# Reviewing a minibinder against a pentapeptide repeat protein

A loop tyrosine stands out at this site, in the company of two phenylalanines, another tyrosine and several acidic side chains. The target was a pentapeptide repeats family protein from Carnobacteriaceae, possibly a single domain of it, and the binder was a 73-residue minibinder.

Target sequence: MKPIKKELPRIPKQLILADFDEIEDEAFYENCLFENCTLSNRQLDKVCFKHSRFINVTFENMTFHQLELLDVEFHKCNISNTEMIGVILHRSLLKGSKFVGCNFSEGMVLDTSFEDCFGNYSFFSYTTFKRVVFEATSLIESDFFEVKWQKLQFDQCNLDGANFMNTDLRGLDFSTSTFEKIALSFDLLKGCTINPQQSLVLVAALGVNIS

Starting design: DDVRVERDGNRILVISADGEVLATARFNALDGGPDNPEGLAELDRHFRHIASLAPERRASYARSLAEMLEARR

The two are predicted to dock like this:
Amino acid sequence: MKPIKKELPRIPKQLILADFDEIEDEAFYENCLFENCTLSNRQLDKVCFKHSRFINVTFENMTFHQLELLDVEFHKCNISNTEMIGVILHRSLLKGSKFVGCNFSEGMVLDTSFEDCFGNYSFFSYTTFKRVVFEATSLIESDFFEVKWQKLQFDQCNLDGANFMNTDLRGLDFSTSTFEKIALSFDLLKGCTINPQQSLVLVAALGVNIS
Amino acid sequence: DDVRVERDGNRILVISADGEVLATARFNALDGGPDNPEGLAELDRHFRHIASLAPERRASYARSLAEMLEARR
Repeated sequence: MKPIKKELPRIPKQLILADFDEIEDEAFYENCLFENCTLSNRQLDKVCFKHSRFINVTFENMTFHQLELLDVEFHKCNISNTEMIGVILHRSLLKGSKFVGCNFSEGMVLDTSFEDCFGNYSFFSYTTFKRVVFEATSLIESDFFEVKWQKLQFDQCNLDGANFMNTDLRGLDFSTSTFEKIALSFDLLKGCTINPQQSLVLVAALGVNIS
Repeated sequence: DDVRVERDGNRILVISADGEVLATARFNALDGGPDNPEGLAELDRHFRHIASLAPERRASYARSLAEMLEARR
């Protein structure tokens, strides 16, 4: 599968060690390192993290409204069950991280990679993707309903039970990923790339008996 | 004033401002009895998700969810 050419996170060499102790609505963090800290039990509006790195950070019971994540990296983080509908995620990386049940729906995800992640049950419905890669990432029962995309790649992902209904699949390549079930709109399937095993899954989903 | 979402047992209902039920998604959360925690977690995730969506998107999403759940049966 050919790599997508995209912009990478712009992280300065010198980062300021920070924490979430004084975080409030409209907080703006730039050039920060958040390491081994937890943000819990908050609803925050218009927070922006820019040119920053998160290492072993945990979000617990968090809701963000109008969150902006610009030129950020998450390494070994756990943001599971975080609500961030309408998030802007641009030139970013999530690596070795968990976003199980996380809500990215109605978001904008641009020039971003998810590598070696666990994102089962995550929601990306109505999200716009541009130059985005999911690699070696578990996305069991994740939701990509009515997604708009340009250059979206799933490489070695587990997409079992994922939902792609109402999403245009032309040019999308599932062949290096795995699923035993997938929901999709057959009238949007033309131009999708699959492997032979996946063709059996799709034919069976049409109600064809395979013996 | 807006399209709202309500939970009724093992169902998620999307309801218009005038009280008309626009979509219903039925889960098997309670079909196996009162201790089906995986089904309840799935219902809860989708309920919270639909509630998070812009009101005008709730019915369309819920109808698609209902189709997906029917196909799993």

All structures and outcomes described here were computed predictions, not laboratory measurements.

The starting design met the target with two helices and their connecting loop. Helix 1 lay against the target's Tyr121 and Phe123, the loop against Glu106 and Tyr126, and helix 2 ran across Tyr126 and Phe145 to Asn163 and Ala183. Below, substituted residues always belong to the binder and their contact partners to the target.

## Trial 1: His46Tyr + His49Asn + Ala54Arg

Both helix 1 histidines packed on Phe123, and His49 also hydrogen-bonded to Ser125. Ala54, in the loop, made a backbone hydrogen bond to Glu106. The modelled interface improved, and this became the running best.

Tyr46 and Asn49 stayed on Phe123, with Asn49 now bonding to Ser105. Arg54 kept the backbone bond and added packing and a salt bridge with Glu106. That charge pairing plausibly helped, although no substitution was tested separately.

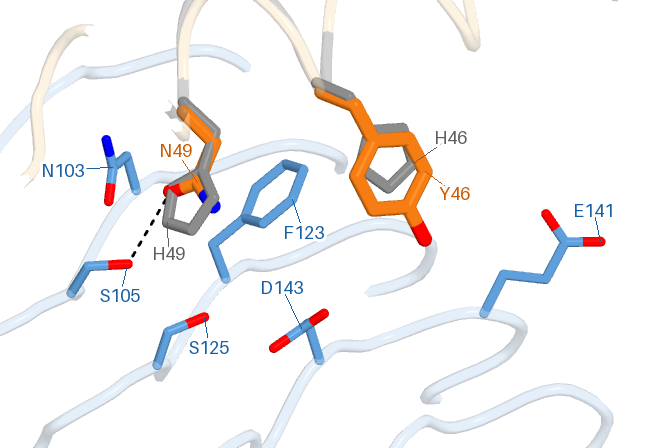
His49Asn and His46Tyr near target Ser105, Phe123 and Ser125, with old side chains gray, new ones orange and target residues blue. Throughout, dashed lines are the polar contacts of just the one model drawn; the text goes by what most predictions agree on, which may be fewer bonds.

## Trial 2: Ser64Glu

Ser64, on helix 2, rested against Phe145. The variant scored far below the running best, and no reliable binding mode emerged. A long, charged side chain probably fitted poorly where a small one had met the aromatic ring.

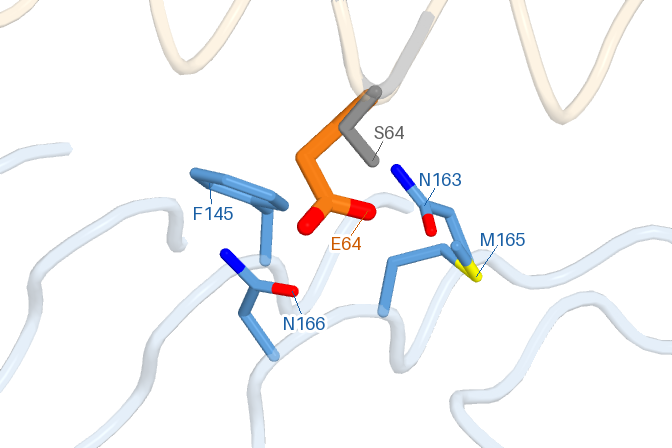
Ser64Glu laid onto the earlier pose, near target Phe145 and Met165.

## Trial 3: Arg48His + Leu53Ile

Arg48 on helix 1 only grazed Glu83, while Leu53 in the loop packed against Glu106 and Tyr126. The pair was predicted to be severely damaging, leaving the binder's placement uncertain. Isoleucine branches closer to the backbone and may have disturbed the loop's fit, but losing the arginine could also have mattered.

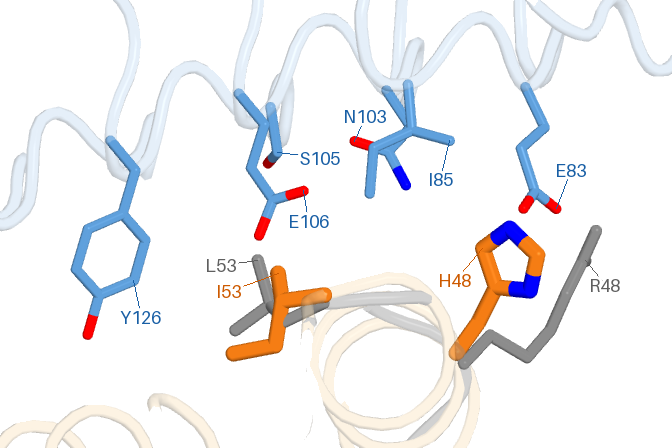
Leu53Ile and Arg48His superimposed on the earlier pose, with target Glu83, Glu106 and Tyr126.

## Trial 4: Arg45Met + Leu53Tyr

Arg45 on helix 1 lay across Tyr121 and Phe123, and Leu53 sat against Glu106 and Tyr126. The predicted effect was strongly negative, with no dependable pose. Tyrosine may have been too bulky for the loop, or methionine a poor substitute for arginine, whose charged group can interact favorably with aromatic rings.

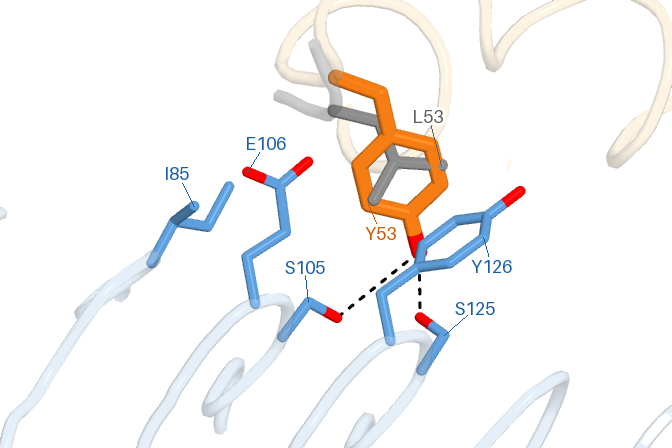
Leu53Tyr beside target Glu106 and Tyr126.

## Trial 5: Ser60His

Ser60 on helix 2 made only glancing contact with Tyr126, Phe145 and Glu146. This variant underperformed badly in silico.

His60 packed on both rings and hydrogen-bonded to Glu146 and Asn166, but the binder shifted. Arg45 left Tyr121 and Phe123 for Asn81, while Glu42 moved from near Glu141 onto Tyr121 and Asn49 reached Asn103. The rearrangement of helix 1 may have cost more than the histidine gained.

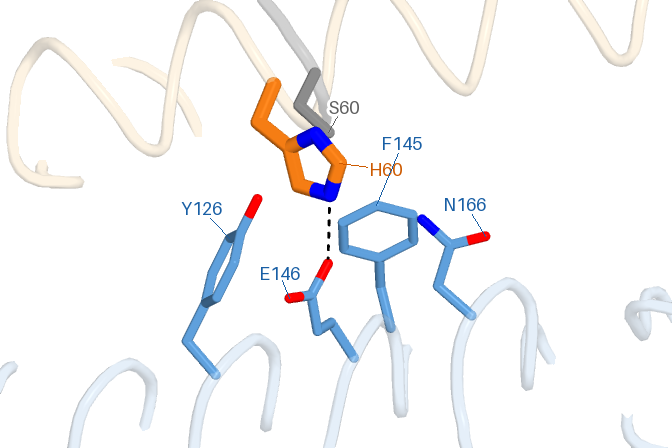
Ser60His among target Tyr126, Phe145, Glu146 and Asn166.

## Trial 6: Met68Leu

Met68, further along helix 2, packed on Asn163 and Ala183. Leucine was predicted to be tolerated, scoring about level with the running best, and was not carried forward. It kept both contacts, suggesting that this patch did not specifically need methionine.

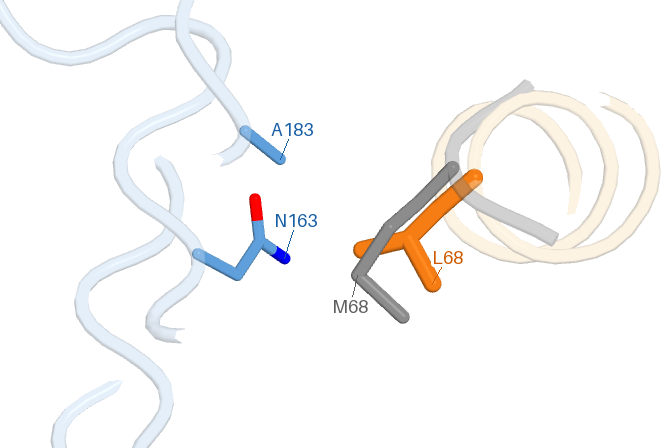
Met68Leu next to target Asn163 and Ala183.

## Trial 7: Arg45Lys + Arg57Met + Tyr61Phe

Arg45 covered Tyr121 and Phe123. On helix 2, Arg57 packed on Glu106 and Tyr126, forming a salt bridge with the former and a backbone hydrogen bond with the latter. Tyr61 contacted Ser125, Tyr126, Asp143 and Phe145, and hydrogen-bonded to Asp143.

The modelled interface deteriorated sharply, and the binder could not be placed with confidence. Methionine cannot form the salt bridge and phenylalanine lacks the bonding hydroxyl, so either loss, or the change to lysine, could have contributed.

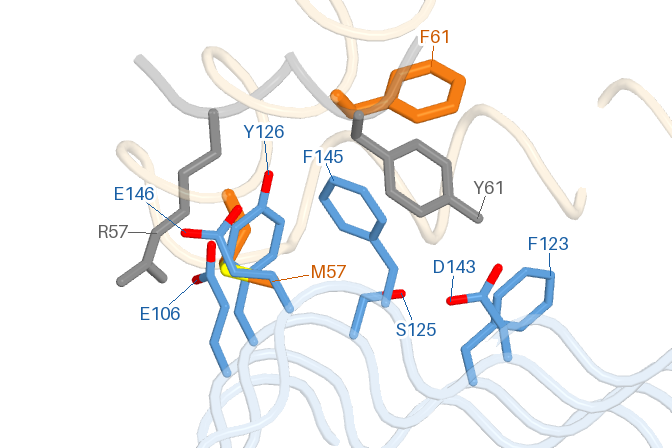
Tyr61Phe and Arg57Met overlaid on the earlier pose, with target Glu106, Tyr126, Asp143 and Phe145.

## Trial 8: Arg57Glu

This substitution reversed the charge of the arginine that paired with Glu106 and packed on Tyr126. It scored below the running best.

Glu57 retained the packing and the backbone bond but put a negative charge beside Glu106. Repulsion in place of attraction was the likely cost, and a new salt bridge from the binder's Arg48 to Glu83 evidently did not offset it.

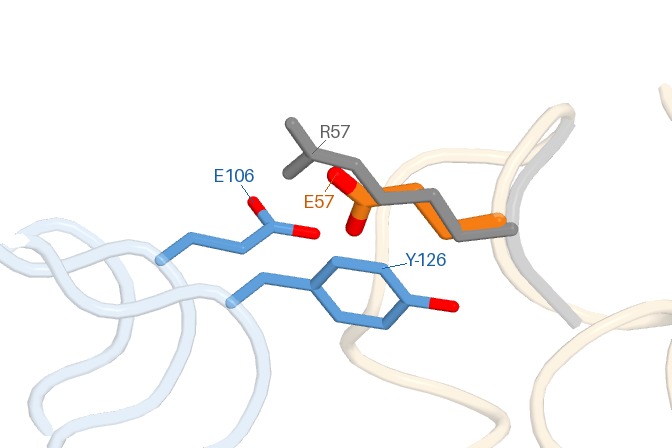
Arg57Glu facing target Glu106 and Tyr126.

## Trial 9: Asn49Phe + Ser52Leu

On helix 1, Asn49 hydrogen-bonded to Ser105 and packed on Phe123, while Ser52 bonded to Asn103. The predicted effect was negative.

Phe49 spread over Asn103, Ser105, Phe123 and Ser125, whereas Leu52 merely brushed Glu83, Ile85 and Asn103. Both hydrogen bonds disappeared, the pose moved, and the binder's Leu53, Arg54 and Arg57 stopped packing on Glu106. Added hydrophobic bulk seemed ill suited to this polar patch.

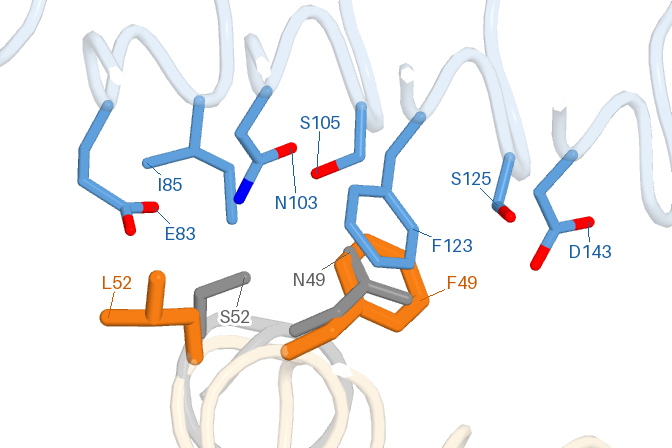
Asn49Phe and Ser52Leu near target Asn103, Ser105 and Phe123.

## Trial 10: Asn49Glu + Leu53Ile + Arg57Lys

Asn49 contacted Ser105 and Phe123, while Leu53 and Arg57 both lay against Glu106 and Tyr126. The combination fell far below the running best in silico and yielded no trustworthy pose. Leu53Ile recurred from trial 3, which made it a suspect, but an extra acid on an acidic surface or lysine's shorter reach could also have been responsible.

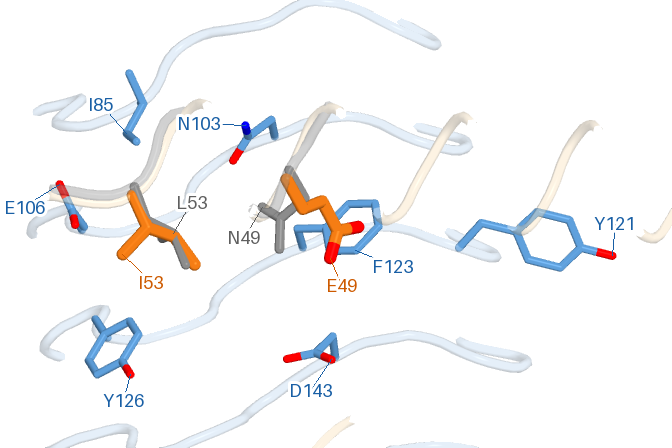
Asn49Glu and Leu53Ile laid onto the earlier pose, with target Glu106, Phe123 and Tyr126.

## Trial 11: Tyr61Leu

Tyr61 sat among Ser125, Tyr126 and Phe145, hydrogen-bonded to Asp143. Leucine was predicted to be highly damaging, and no convincing complex formed. It preserved hydrophobic character but supplied neither the flat ring nor the hydroxyl, one or both of which this position probably needed.

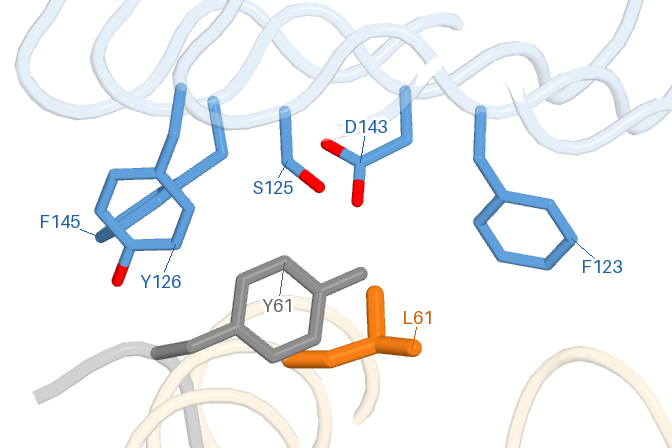
Tyr61Leu among target Ser125, Tyr126, Asp143 and Phe145.

## Trial 12: Asn28Pro

Asn28 lay in a binder loop and had no persistent contact with the target. The variant outperformed the running best in silico and replaced it. Pro28 made no lasting contact either, so the interface did not explain the gain. Proline restricts the backbone and may have steadied the loop.

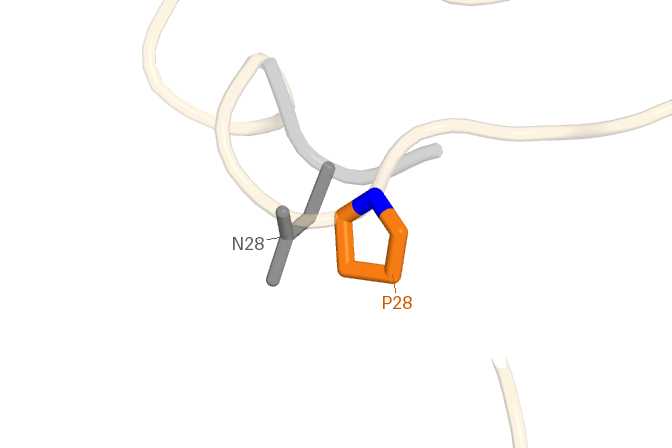
Asn28Pro, with no target residue close enough to be drawn.

## Trial 13: Ser60His + Met68Arg

Ser60 lightly touched Tyr126 and Phe145, and Met68 packed on Asn163 and Ala183. Together the substitutions were predicted to be advantageous, and both joined the running best.

His60 packed on the two rings and bonded to Glu146 and Asn166. Arg68 kept methionine's contacts, added Met165 and formed a salt bridge with Asp143, while the binder's Arg57 lost its backbone bond to Tyr126. Unlike in trial 5, the pose held. Arg68 may have anchored the helix, but Pro28 was now present too, so the reversal could not be credited to arginine alone.

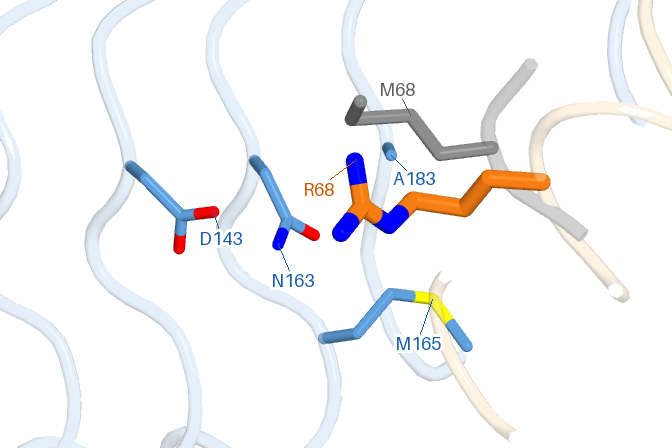
Met68Arg beside target Asp143, Asn163, Met165 and Ala183.

## Trial 14: Tyr61Ile

Tyr61 still bonded to Asp143 and packed between Tyr126 and Phe145. With isoleucine, the modelled interface deteriorated drastically and the docking became uncertain. As with leucine, a shorter aliphatic side chain apparently could not replace tyrosine's combination of packing and hydrogen bonding.

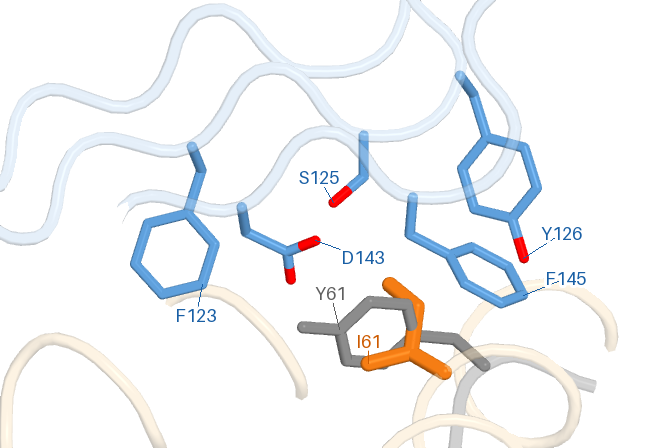
Tyr61Ile near target Tyr126, Asp143 and Phe145.

## Trial 15: Ser64Ile

Ser64 remained against Phe145. The predicted effect of isoleucine was strongly negative, without a credible pose. Since a charged and a hydrophobic replacement had fared similarly, limited room was a likelier explanation than charge alone.

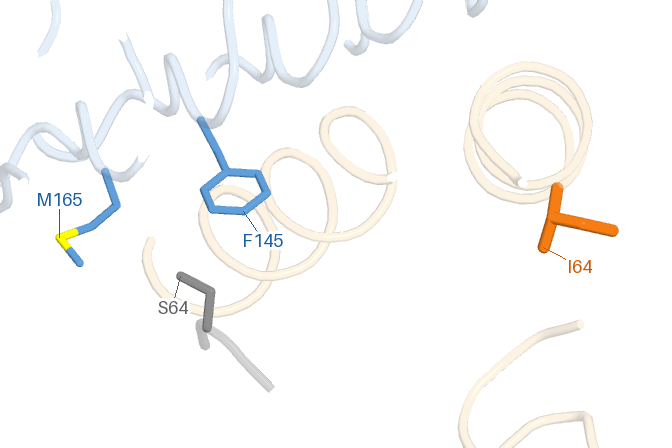
Ser64Ile superimposed on the earlier pose, beside target Phe145 and Met165.

## The final design

The best design came from trial 13 and carried Asn28Pro + His46Tyr + His49Asn + Ala54Arg + Ser60His + Met68Arg. It scored far above the start, with a confidently predicted interface. In this model Arg54 kept its packing and backbone bond to Glu106, but no longer the salt bridge.

Final sequence: DDVRVERDGNRILVISADGEVLATARFPALDGGPDNPEGLAELDRYFRNIASLRPERRAHYARSLAERLEARR

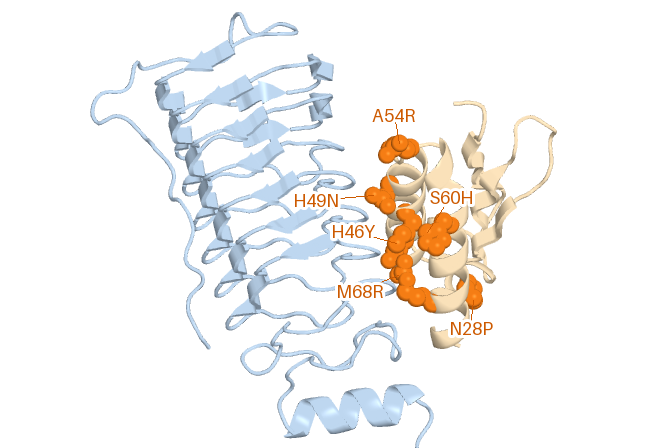
The final complex, with the target pale blue, the binder pale orange and side chains that differ from the start as orange spheres.

## What this target wants from a binder

The predictions favored tyrosine at binder position 61, packed against target Tyr126 and Phe145 and bonded to Asp143, with a small serine at 64 beside Phe145. Arginine suited the acidic residues, at 57 against Glu106 and, within successful combinations, at 54 against Glu106 and 68 against Asp143. Histidine at 60 was favored only alongside Arg68 and Pro28, and the proline also helped on its own.

On helix 1, the preferred designs covered target Phe123 with Arg45 and Tyr46, and offered small polar groups at 49 and 52 to Ser105 and Asn103. Arg45 and Leu53 appeared worth keeping, although neither was changed in isolation. The predictions argued against aliphatic residues at 61, larger side chains at 64, an acid at 57, and paired bulky hydrophobes at 49 and 52. New contacts tended not to pay when they displaced the binder from those it already had.